# A nanobody on the C-terminal domain of a GreA/GreB-family protein

The target is a GreA/GreB C-terminal domain-containing protein from Mucilaginibacter, and the sequence shown may be just one domain of it. Bacterial Gre factors help stalled RNA polymerase resume transcription. The binder is a nanobody, numbered sequentially along the chain shown. Every structure and every effect on binding described here is a computed estimate, and none has been tested at the bench.

Target sequence: MRTIPLILTKEEYKLLTDQYESVTTPVFNKQKLFQELKDAKIVGPQSMPLNVVSSNSDVLIWNINKNQTFSISIVAEDSPERGTNKIRVTDPIVVALLGYPAGAMTEWEMKDGINKFKVISVGQGRVDDALAGHHRS

Starting nanobody: QVQLVESGGGLVQPGGSLRLSCAASRSLSGVYLSGWYRQAPGKERESVASHGLGVPNNYADSVKGRFTISRDNAKNTVYLQMNSLKPEDTAVYYCTTFDLRTGDTSWGQGTQVTVSS

The predicted pose of the binder on its target:
């Protein structure tokens, strides 16, 4: 159970509500979304905190289950440029993290099972050199 | 799904080197992250090395400085260069790919590495 509400725009809230309502969404994810959306804080785009994952964020992510770290750029377009780290806002990895601040940890059921993610940083896509150390834990 | 075929394992003396290869049935560029795991008898499978996207590659502490993961995108092939091999490196080594967007994961069948003293 997380200790703070998600911070979402109206559009992001609707996106997550659509995921909650989809018959193909795993039960684990539906239960998680129900708790998150119940307490979500809706803000205008100009009021979105800089450290919260949003639909235009650059995000540094640690997949703890796989011990893999990667940076993504979230985009609204349906067909992001191939060979890049541009990811659609509707892709499962982004749905899992929308509205979470940097430092948060959360779980999401992916095709290979439940994965635990840590949001390392959010912003303009700059990789912090201090983040290399978290892989040692 | 991506099909993965490992090769390059074998028997080697301590201090020796091996290069493992993992040929993929399709392009591994972009959102497909690659990695190597190993499993010794009676032990749990552990991550050895993985490609980072937009960040440096990641290595287990036990192999840092000795092992190097690399990729040849033109050949759809991932490599693990293993230098200064030790008996504790003896294991079955598995190549894996992971679609970071969805969690879609593929594993090879594994290749045996034996470092005999």
């Amino acid at each position: 159970m997380r200790t703070i509400p998600l911070i979402l725009t109206k559009e992001e809230y609707k996106l997550l509500t659509d995921q909650y309502e989809s018959v193909t969404t795993p039960v684990f994810n539906k239960q998680k979304l129900f708790q998150e959306l119940k307490d979500a804080k809706i803000v205008g785009p100009q009021s979105m905190p800089l450290n919260v994952v949003s639909s235009n964020s650059d995000v540094l992510i640690w997949n703890i289950n796989k011990n893999q770290t990667f940076s993504i750029s979230i985009v609204a377009e349906d067909s992001p440029e191939r060979g890049t780290n541009k990811i659609r806002v509707t892709d499962p990895i982004v749905v899992a993290l929308l509205g979470y601040p940097a430092g948060a940890m959360t779980e999401w059921e992916m095709k290979d099972g439940i994965n635990k993610f840590k949001v390392i940083s959010v912003g303009q896509g700059r990789v912090d050199d201090a983040l290399a150390g978290h892989h040692r834990s | 799904q991506v099909q993965l075929v490992e090769s390059g394992g074998g028997l080697v003396q301590p201090g020796g080197s091996l290069r493992l290869s993992c040929a993929a049935s399709r392009s591994l560029s972009g959102v497909y992250l690659s990695g190597w795991y190993r499993q010794a008898p009676g032990k749990e499978r552990e991550s050895v090395a993985s490609h980072g996207l937009g960040v440096p590659n990641n290595y287990a502490d036990s192999v840092k400085g000795r092992f190097t993961i690399s990729r040849d995108n033109a050949k759809n092939t991932v490599y693990l260069q293993m230098n200064s091999l030790k008996p504790e490196d003896t294991a079955v080594y598995y190549c894996t790919t992971f679609d970071l967007r969805t969690g879609d994961t593929s594993w090879g069948q594994g290749t045996q590495v034996t470092v005999s003293s």

## The site and the starting interface

The site centers on a target strand running from Asn67 to Ile72, with Phe70 as its main greasy feature and Ile87 nearby. Around it lie the Gly83 to Asn85 loop, a patch formed by Asp91, Pro92 and Ile93, and a polar loop containing Lys111 and Asp112.

In the starting model, CDR1 and CDR2 cover the strand. Binder Leu33 packs against Gln68 and Phe70, Leu53 against Phe70 and Asn85, and Val55 against Thr69, while the side chains of Ser50 and Asn58 hydrogen-bond to the backbone of Asn67. CDR3 reaches across Phe70 and Ile87 to the Lys111 loop. This nanobody is the first baseline.

## CDR3 and CDR1 over Phe70 and the Gly83 loop

The first variant changes Leu100 to Ser in CDR3. In the baseline, Leu100 packs on target residues Phe70 and Ile87. Predicted binding is reduced, and the baseline stands. The model offers no reliable pose for the variant, so its new contacts cannot be read. A likely reason is that serine, small and polar, is a poor substitute for leucine against two hydrophobic residues.

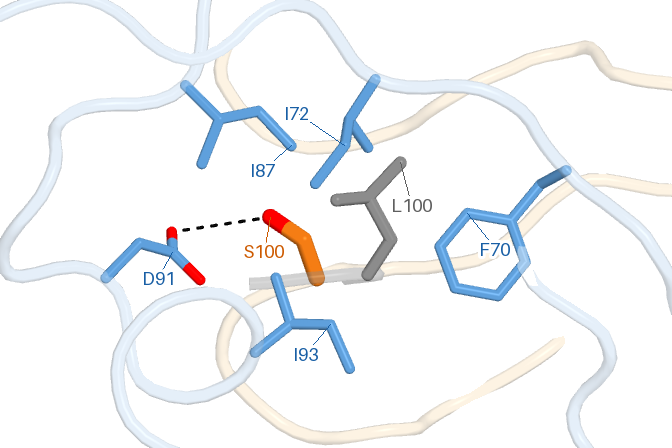
Close-up of Leu100 to Ser, with the old side chain in gray, the new one in orange and target residues, including Phe70 and Ile87, in blue. The close-ups each come from a single predicted structure, whose polar contacts are dashed; the text goes by what most predictions agree on, which may be fewer bonds.

Next comes Gly30 to Tyr in CDR1. Gly30 sits beside the target loop at Gly83 and Thr84 and makes only slight contact with it. The variant outperforms the baseline in silico and becomes the new baseline. Tyr30 packs on Gly83 and Thr84, and its side chain hydrogen-bonds to the backbone of Gly83; elsewhere, Asp104 loses its packing on Lys111. The gain probably reflects the broad aromatic surface now covering a loop that glycine left mostly bare.

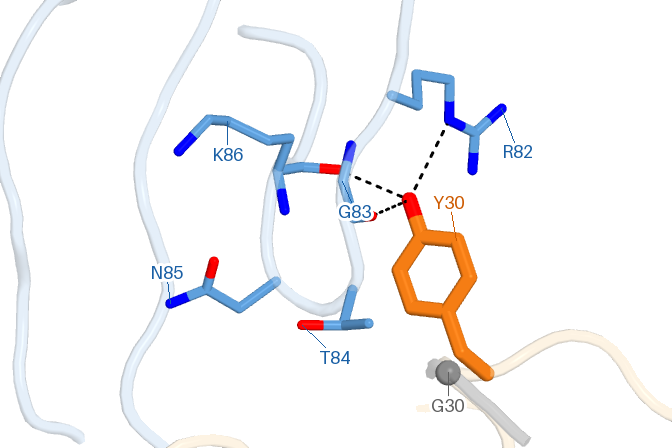
Close-up of Gly30 to Tyr beside target residues Gly83, Thr84 and Asn85.

## The loop glycines and position 30

In CDR2, Gly52 is replaced by Pro. The glycine lies close to target Thr69 but hardly contacts it. The substitution is computed to be strongly unfavorable, and the baseline is kept. No trustworthy pose emerges, so the contacts cannot explain the drop directly. Proline is bulkier and more rigid than glycine, which may not suit this turn of the loop.

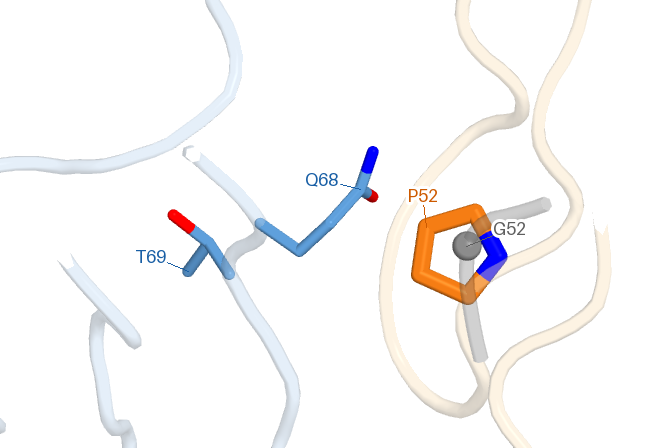
Close-up of Gly52 to Pro near target residues Gln68 and Thr69.

Another glycine, Gly103 in CDR3, changes to Leu. Its contribution is a backbone-to-backbone hydrogen bond with target Asp112. The variant falls far behind in the prediction and is not carried forward. Again the model settles on no dependable pose. Leucine's added bulk may be hard to fit where glycine brings the backbone so close to the target.

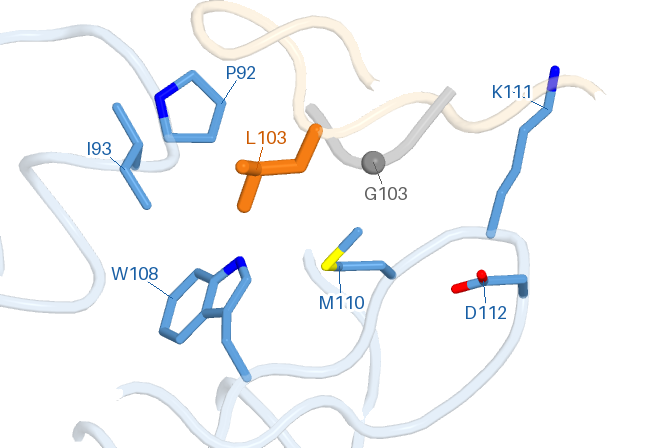
Close-up of Gly103 to Leu near target residues Lys111 and Asp112.

Position 30 is then changed from Tyr to Lys. In the baseline, Tyr30 packs on Gly83 and Thr84 and hydrogen-bonds to the backbone of Gly83. Predicted binding drops sharply, so Tyr30 stays. With no confident placement of the variant, its contacts remain unknown, but lysine brings a flexible charged chain in place of an aromatic ring, and that may cover this loop poorly.

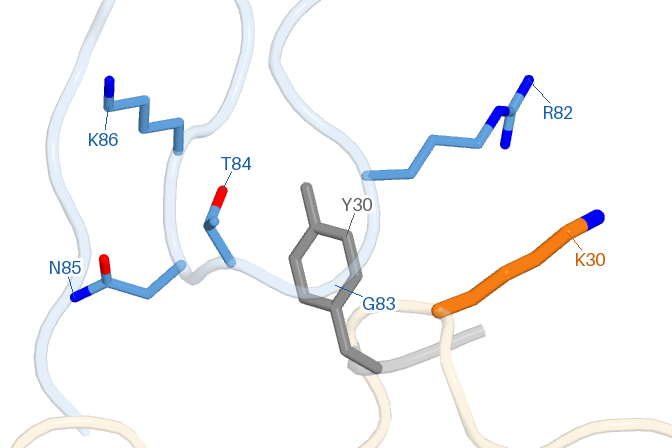
Close-up of Tyr30 to Lys beside target residues Gly83 and Thr84.

Gly103 changes once more, this time to Pro, at the same backbone hydrogen bond with Asp112. This variant underperforms by a wide margin in silico, and the baseline is unchanged. The pose is too uncertain to interpret. Leucine and proline differ greatly in character, yet both are larger and less flexible than glycine, which may be the shared problem.

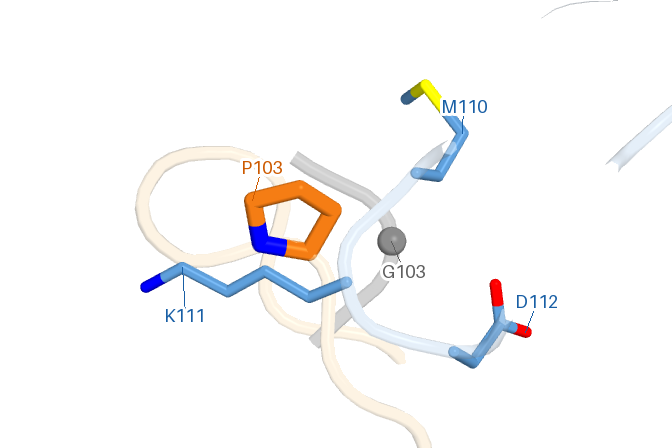
Close-up of Gly103 to Pro, with the variant laid onto the earlier design's pose, near target residues Lys111 and Asp112.

## The hydrophobic center around Phe70

Leu100 now becomes Ile. In the current baseline, Leu100 packs on Phe70 in the target strand. The substitution is computed to be favorable, and Ile100 joins the baseline. The listed contact is the same as before, packing on Phe70, so the contacts do not explain the gain. The two side chains are equally greasy and equal in size, and differ only in shape.

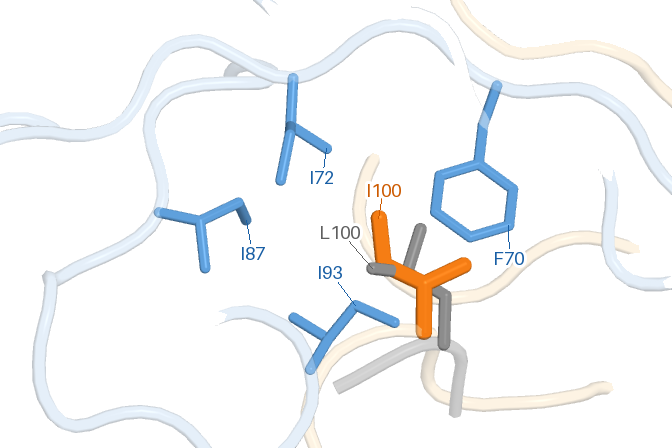
Close-up of Leu100 to Ile near target residues Phe70 and Ile87.

The same exchange, Leu to Ile, is made at position 33 in CDR1, where Leu33 packs on Gln68 and Phe70. Here the variant comes out behind in the prediction, and Leu33 is retained. Ile33 still packs on both target residues, so the contact list gives no explanation. A small difference in side-chain shape seems to matter here, though the model does not show how.

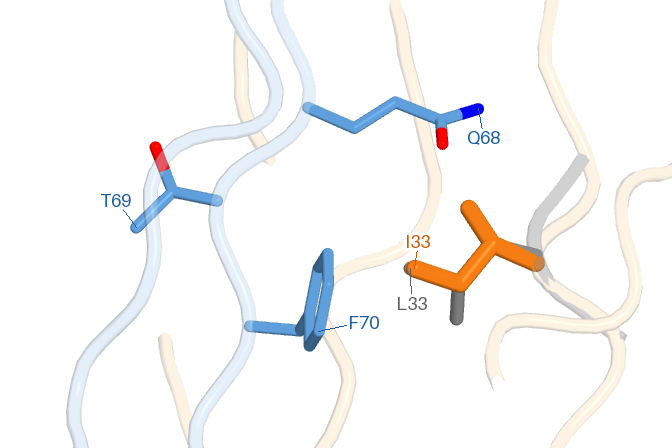
Close-up of Leu33 to Ile near target residues Gln68 and Phe70.

Back in CDR3, Ile100 changes to Trp, starting from the isoleucine's packing on Phe70. Predicted binding is greatly reduced, and Ile100 remains. Trp100 actually touches more of the target, packing on Phe70, Ile72, Ile87 and Ile93. However, Arg101 loses its backbone-to-backbone hydrogen bond with Ile93, and Thr105 loses its hydrogen bond to Asp112. The large ring probably gains its contacts at the expense of its neighbors.

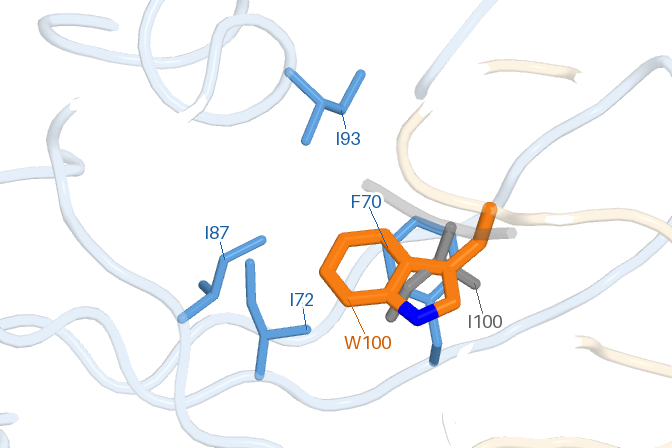
Close-up of Ile100 to Trp among target residues Phe70, Ile72, Ile87 and Ile93.

## The flanks of the interface

Phe98, in CDR3, packs on target Lys66 and Asp112; the next variant replaces it with Trp. Predicted binding is essentially unchanged, and the baseline keeps Phe98. Trp98 packs on Asn63, Lys66, Phe70 and Phe117 and hydrogen-bonds to Asp112, while the backbone of Ser34 gains a hydrogen bond to Gln68. These extra contacts bring no computed benefit, and the model does not reveal what offsets them.

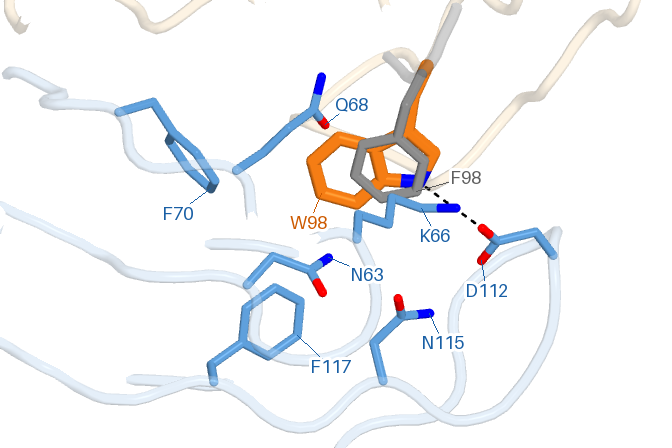
Close-up of Phe98 to Trp among target residues Asn63, Lys66, Phe70, Asp112 and Phe117.

Arg101 to Lys follows. Arg101 packs on Ile87 and Asp91, and its backbone hydrogen-bonds with that of Ile93. The variant ranks behind the baseline in silico, so arginine stays. Lys101 keeps every one of these contacts and the positive charge as well, so neither accounts for the loss. Arginine's larger charged group may simply suit the spot better.

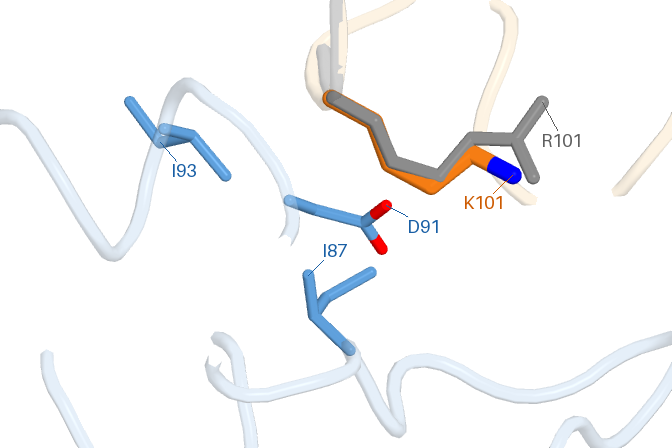
Close-up of Arg101 to Lys near target residues Ile87, Asp91 and Ile93.

At position 30, Tyr is now exchanged for Ser. The tyrosine packs on Gly83 and Thr84 in the current baseline. This substitution is computed to be unfavorable, and Tyr30 is kept. Ser30 makes a side-chain hydrogen bond to the backbone of Thr84 but no longer packs on the loop. Serine is probably too small to replace the surface the aromatic ring provides.

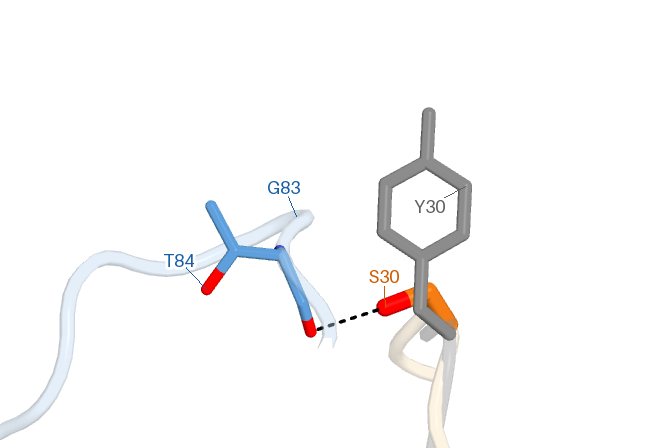
Close-up of Tyr30 to Ser beside target residues Gly83 and Thr84.

## CDR2 and Leu33 along the target strand

Gly52, still only grazing Thr69, is changed to Ala. Predicted binding falls steeply, and the glycine stays. Ala52 adds only light contact with Gln68, Thr69 and Phe70. Around it, Ser50 gives up its hydrogen bond to the backbone of Asn67 and its packing on Gln68, gaining a hydrogen bond to Gln68 instead. Leu53 loses a backbone-to-backbone hydrogen bond with Thr69, and Asp104 gains packing on Lys111. Even one extra methyl group appears to disturb the fit of CDR2.

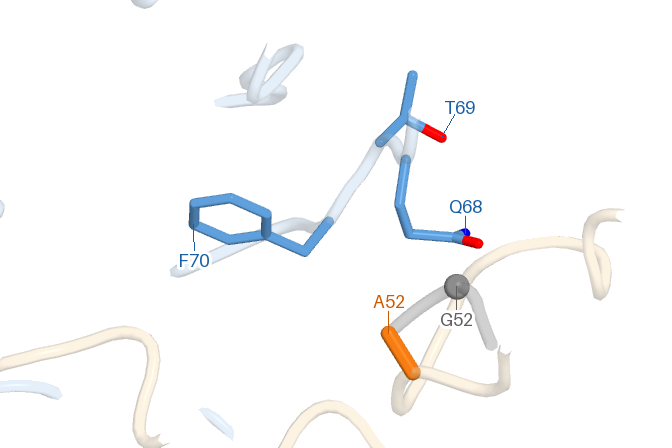
Close-up of Gly52 to Ala near target residues Gln68, Thr69 and Phe70.

Ser50, also in CDR2, is replaced by Trp. The serine hydrogen-bonds to the backbone of Asn67 and packs on Gln68. The variant comes out ahead in the prediction and becomes the baseline. Trp50 packs on Lys66 and Gln68, and its side chain hydrogen-bonds to the backbone of Lys66, as does that of Ser47. Phe98 now packs on Gln68, and the Asn58 side chain shifts its hydrogen bond from the backbone of Asn67 to that of Thr69. Thr105 loses its bond to Asp112. The likeliest benefit is the much larger aromatic surface lying against the target.

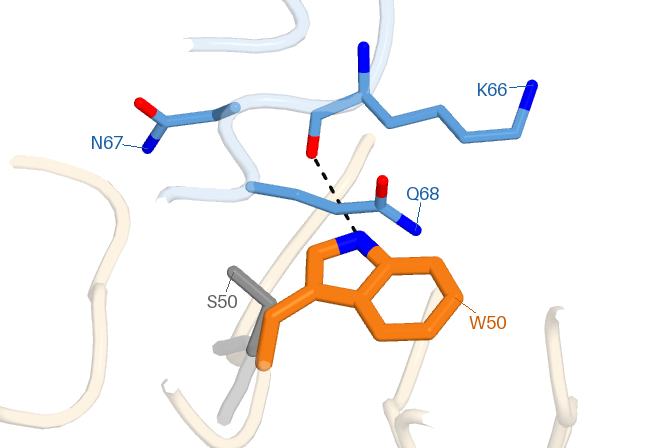
Close-up of Ser50 to Trp near target residues Lys66, Asn67 and Gln68.

Leu33 to Ile appears again, now with Trp50 in place. Leu33 packs on Gln68 and Phe70 as before. This time predicted binding is strongly reduced, and leucine remains. Ile33 keeps Phe70 but loses Gln68, while Ser47 and Trp50 both lose their hydrogen bonds to the Lys66 backbone and Trp50 no longer packs on Lys66. New packing by Val55 on Phe70 and by Asp104 on Lys111 does not compensate. Leu33 may help hold the new tryptophan in place.

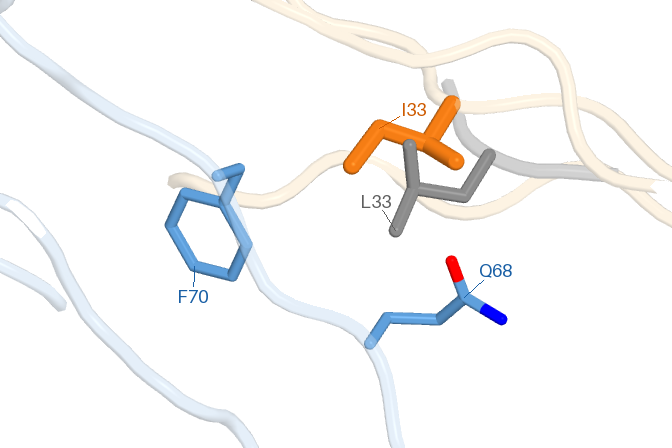
Close-up of Leu33 to Ile, in the design carrying Trp50, near target residues Gln68 and Phe70.

Leu53 to Ile is the next variant. Leu53 packs on Phe70 and Asn85, and its backbone hydrogen-bonds with those of Thr69 and Ser71. The substitution is computed to be highly unfavorable, and the baseline holds. Ile53 retains only the hydrogen bond with Ser71. Ser47 loses its bond to Lys66, Trp50 its packing on Lys66, and Asn58 its packing on Asn67. Size and polarity barely change, so side-chain shape is the probable cause.

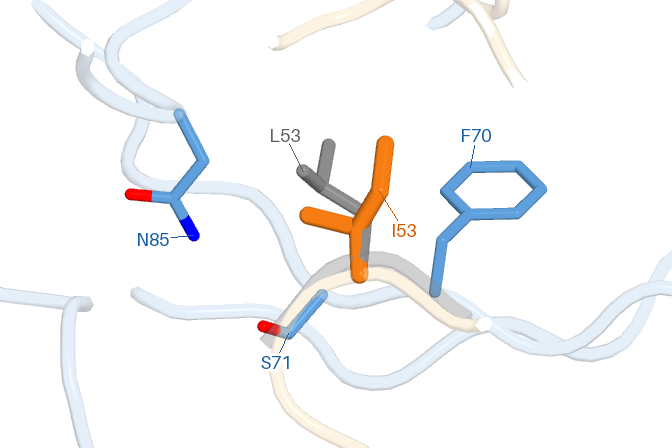
Close-up of Leu53 to Ile near target residues Phe70, Ser71 and Asn85.

## CDR3 beside Lys111

Thr102, in CDR3, changes to Asp. The threonine packs on Pro92 and Lys111 and shares a backbone-to-backbone hydrogen bond with Lys111. Predicted binding is improved, and Asp102 is carried forward. All the earlier contacts persist, and a salt bridge with Lys111 is added. Placing a negative charge beside the target's positive lysine is the likely source of the gain.

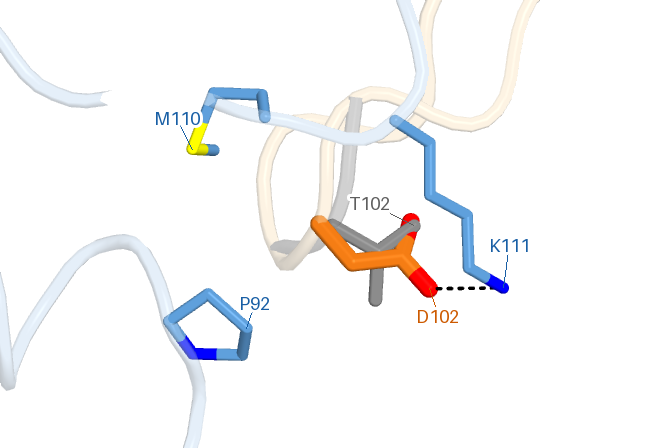
Close-up of Thr102 to Asp near target residues Pro92 and Lys111.

## The complete design

The last baseline is the overall best. It carries Tyr30, Trp50, Ile100 and Asp102, and its predicted binding is far better than that of the starting nanobody.

Final design: QVQLVESGGGLVQPGGSLRLSCAASRSLSYVYLSGWYRQAPGKERESVAWHGLGVPNNYADSVKGRFTISRDNAKNTVYLQMNSLKPEDTAVYYCTTFDIRDGDTSWGQGTQVTVSS

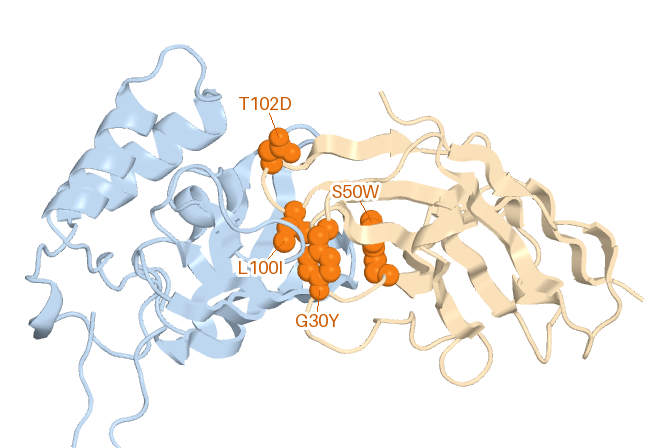
The whole final complex, with the target in pale blue, the binder in pale orange and the side chains that differ from the start as orange spheres.

## What this target wants from a binder

The predictions favor a greasy core over Phe70, shaped with care. Leucine is preferred at positions 33 and 53, where isoleucine falls behind, yet isoleucine is preferred at 100. There, serine is too small and polar, and tryptophan gains contacts while its neighbors lose theirs.

Aromatic surface is favored at two places around that core: Tyr30 on the Gly83 loop, where glycine, serine and lysine all do worse, and Trp50 over Lys66 and Gln68, where only serine offers a comparison. More aromatic surface is not always better, since Trp98 gains nothing over Phe98.

Charge appears to help where it has a partner. Asp102 pairs with Lys111, and Arg101, beside Asp91, is favored over lysine for reasons the contacts leave open.

Finally, the predictions favor leaving Gly52 and Gly103 alone. Every replacement modeled at either position is strongly unfavorable, even alanine at 52. What to avoid, then, is bulk at these glycines, small or polar residues over Phe70, and any larger side chain whose new contacts cost its neighbors their hydrogen bonds.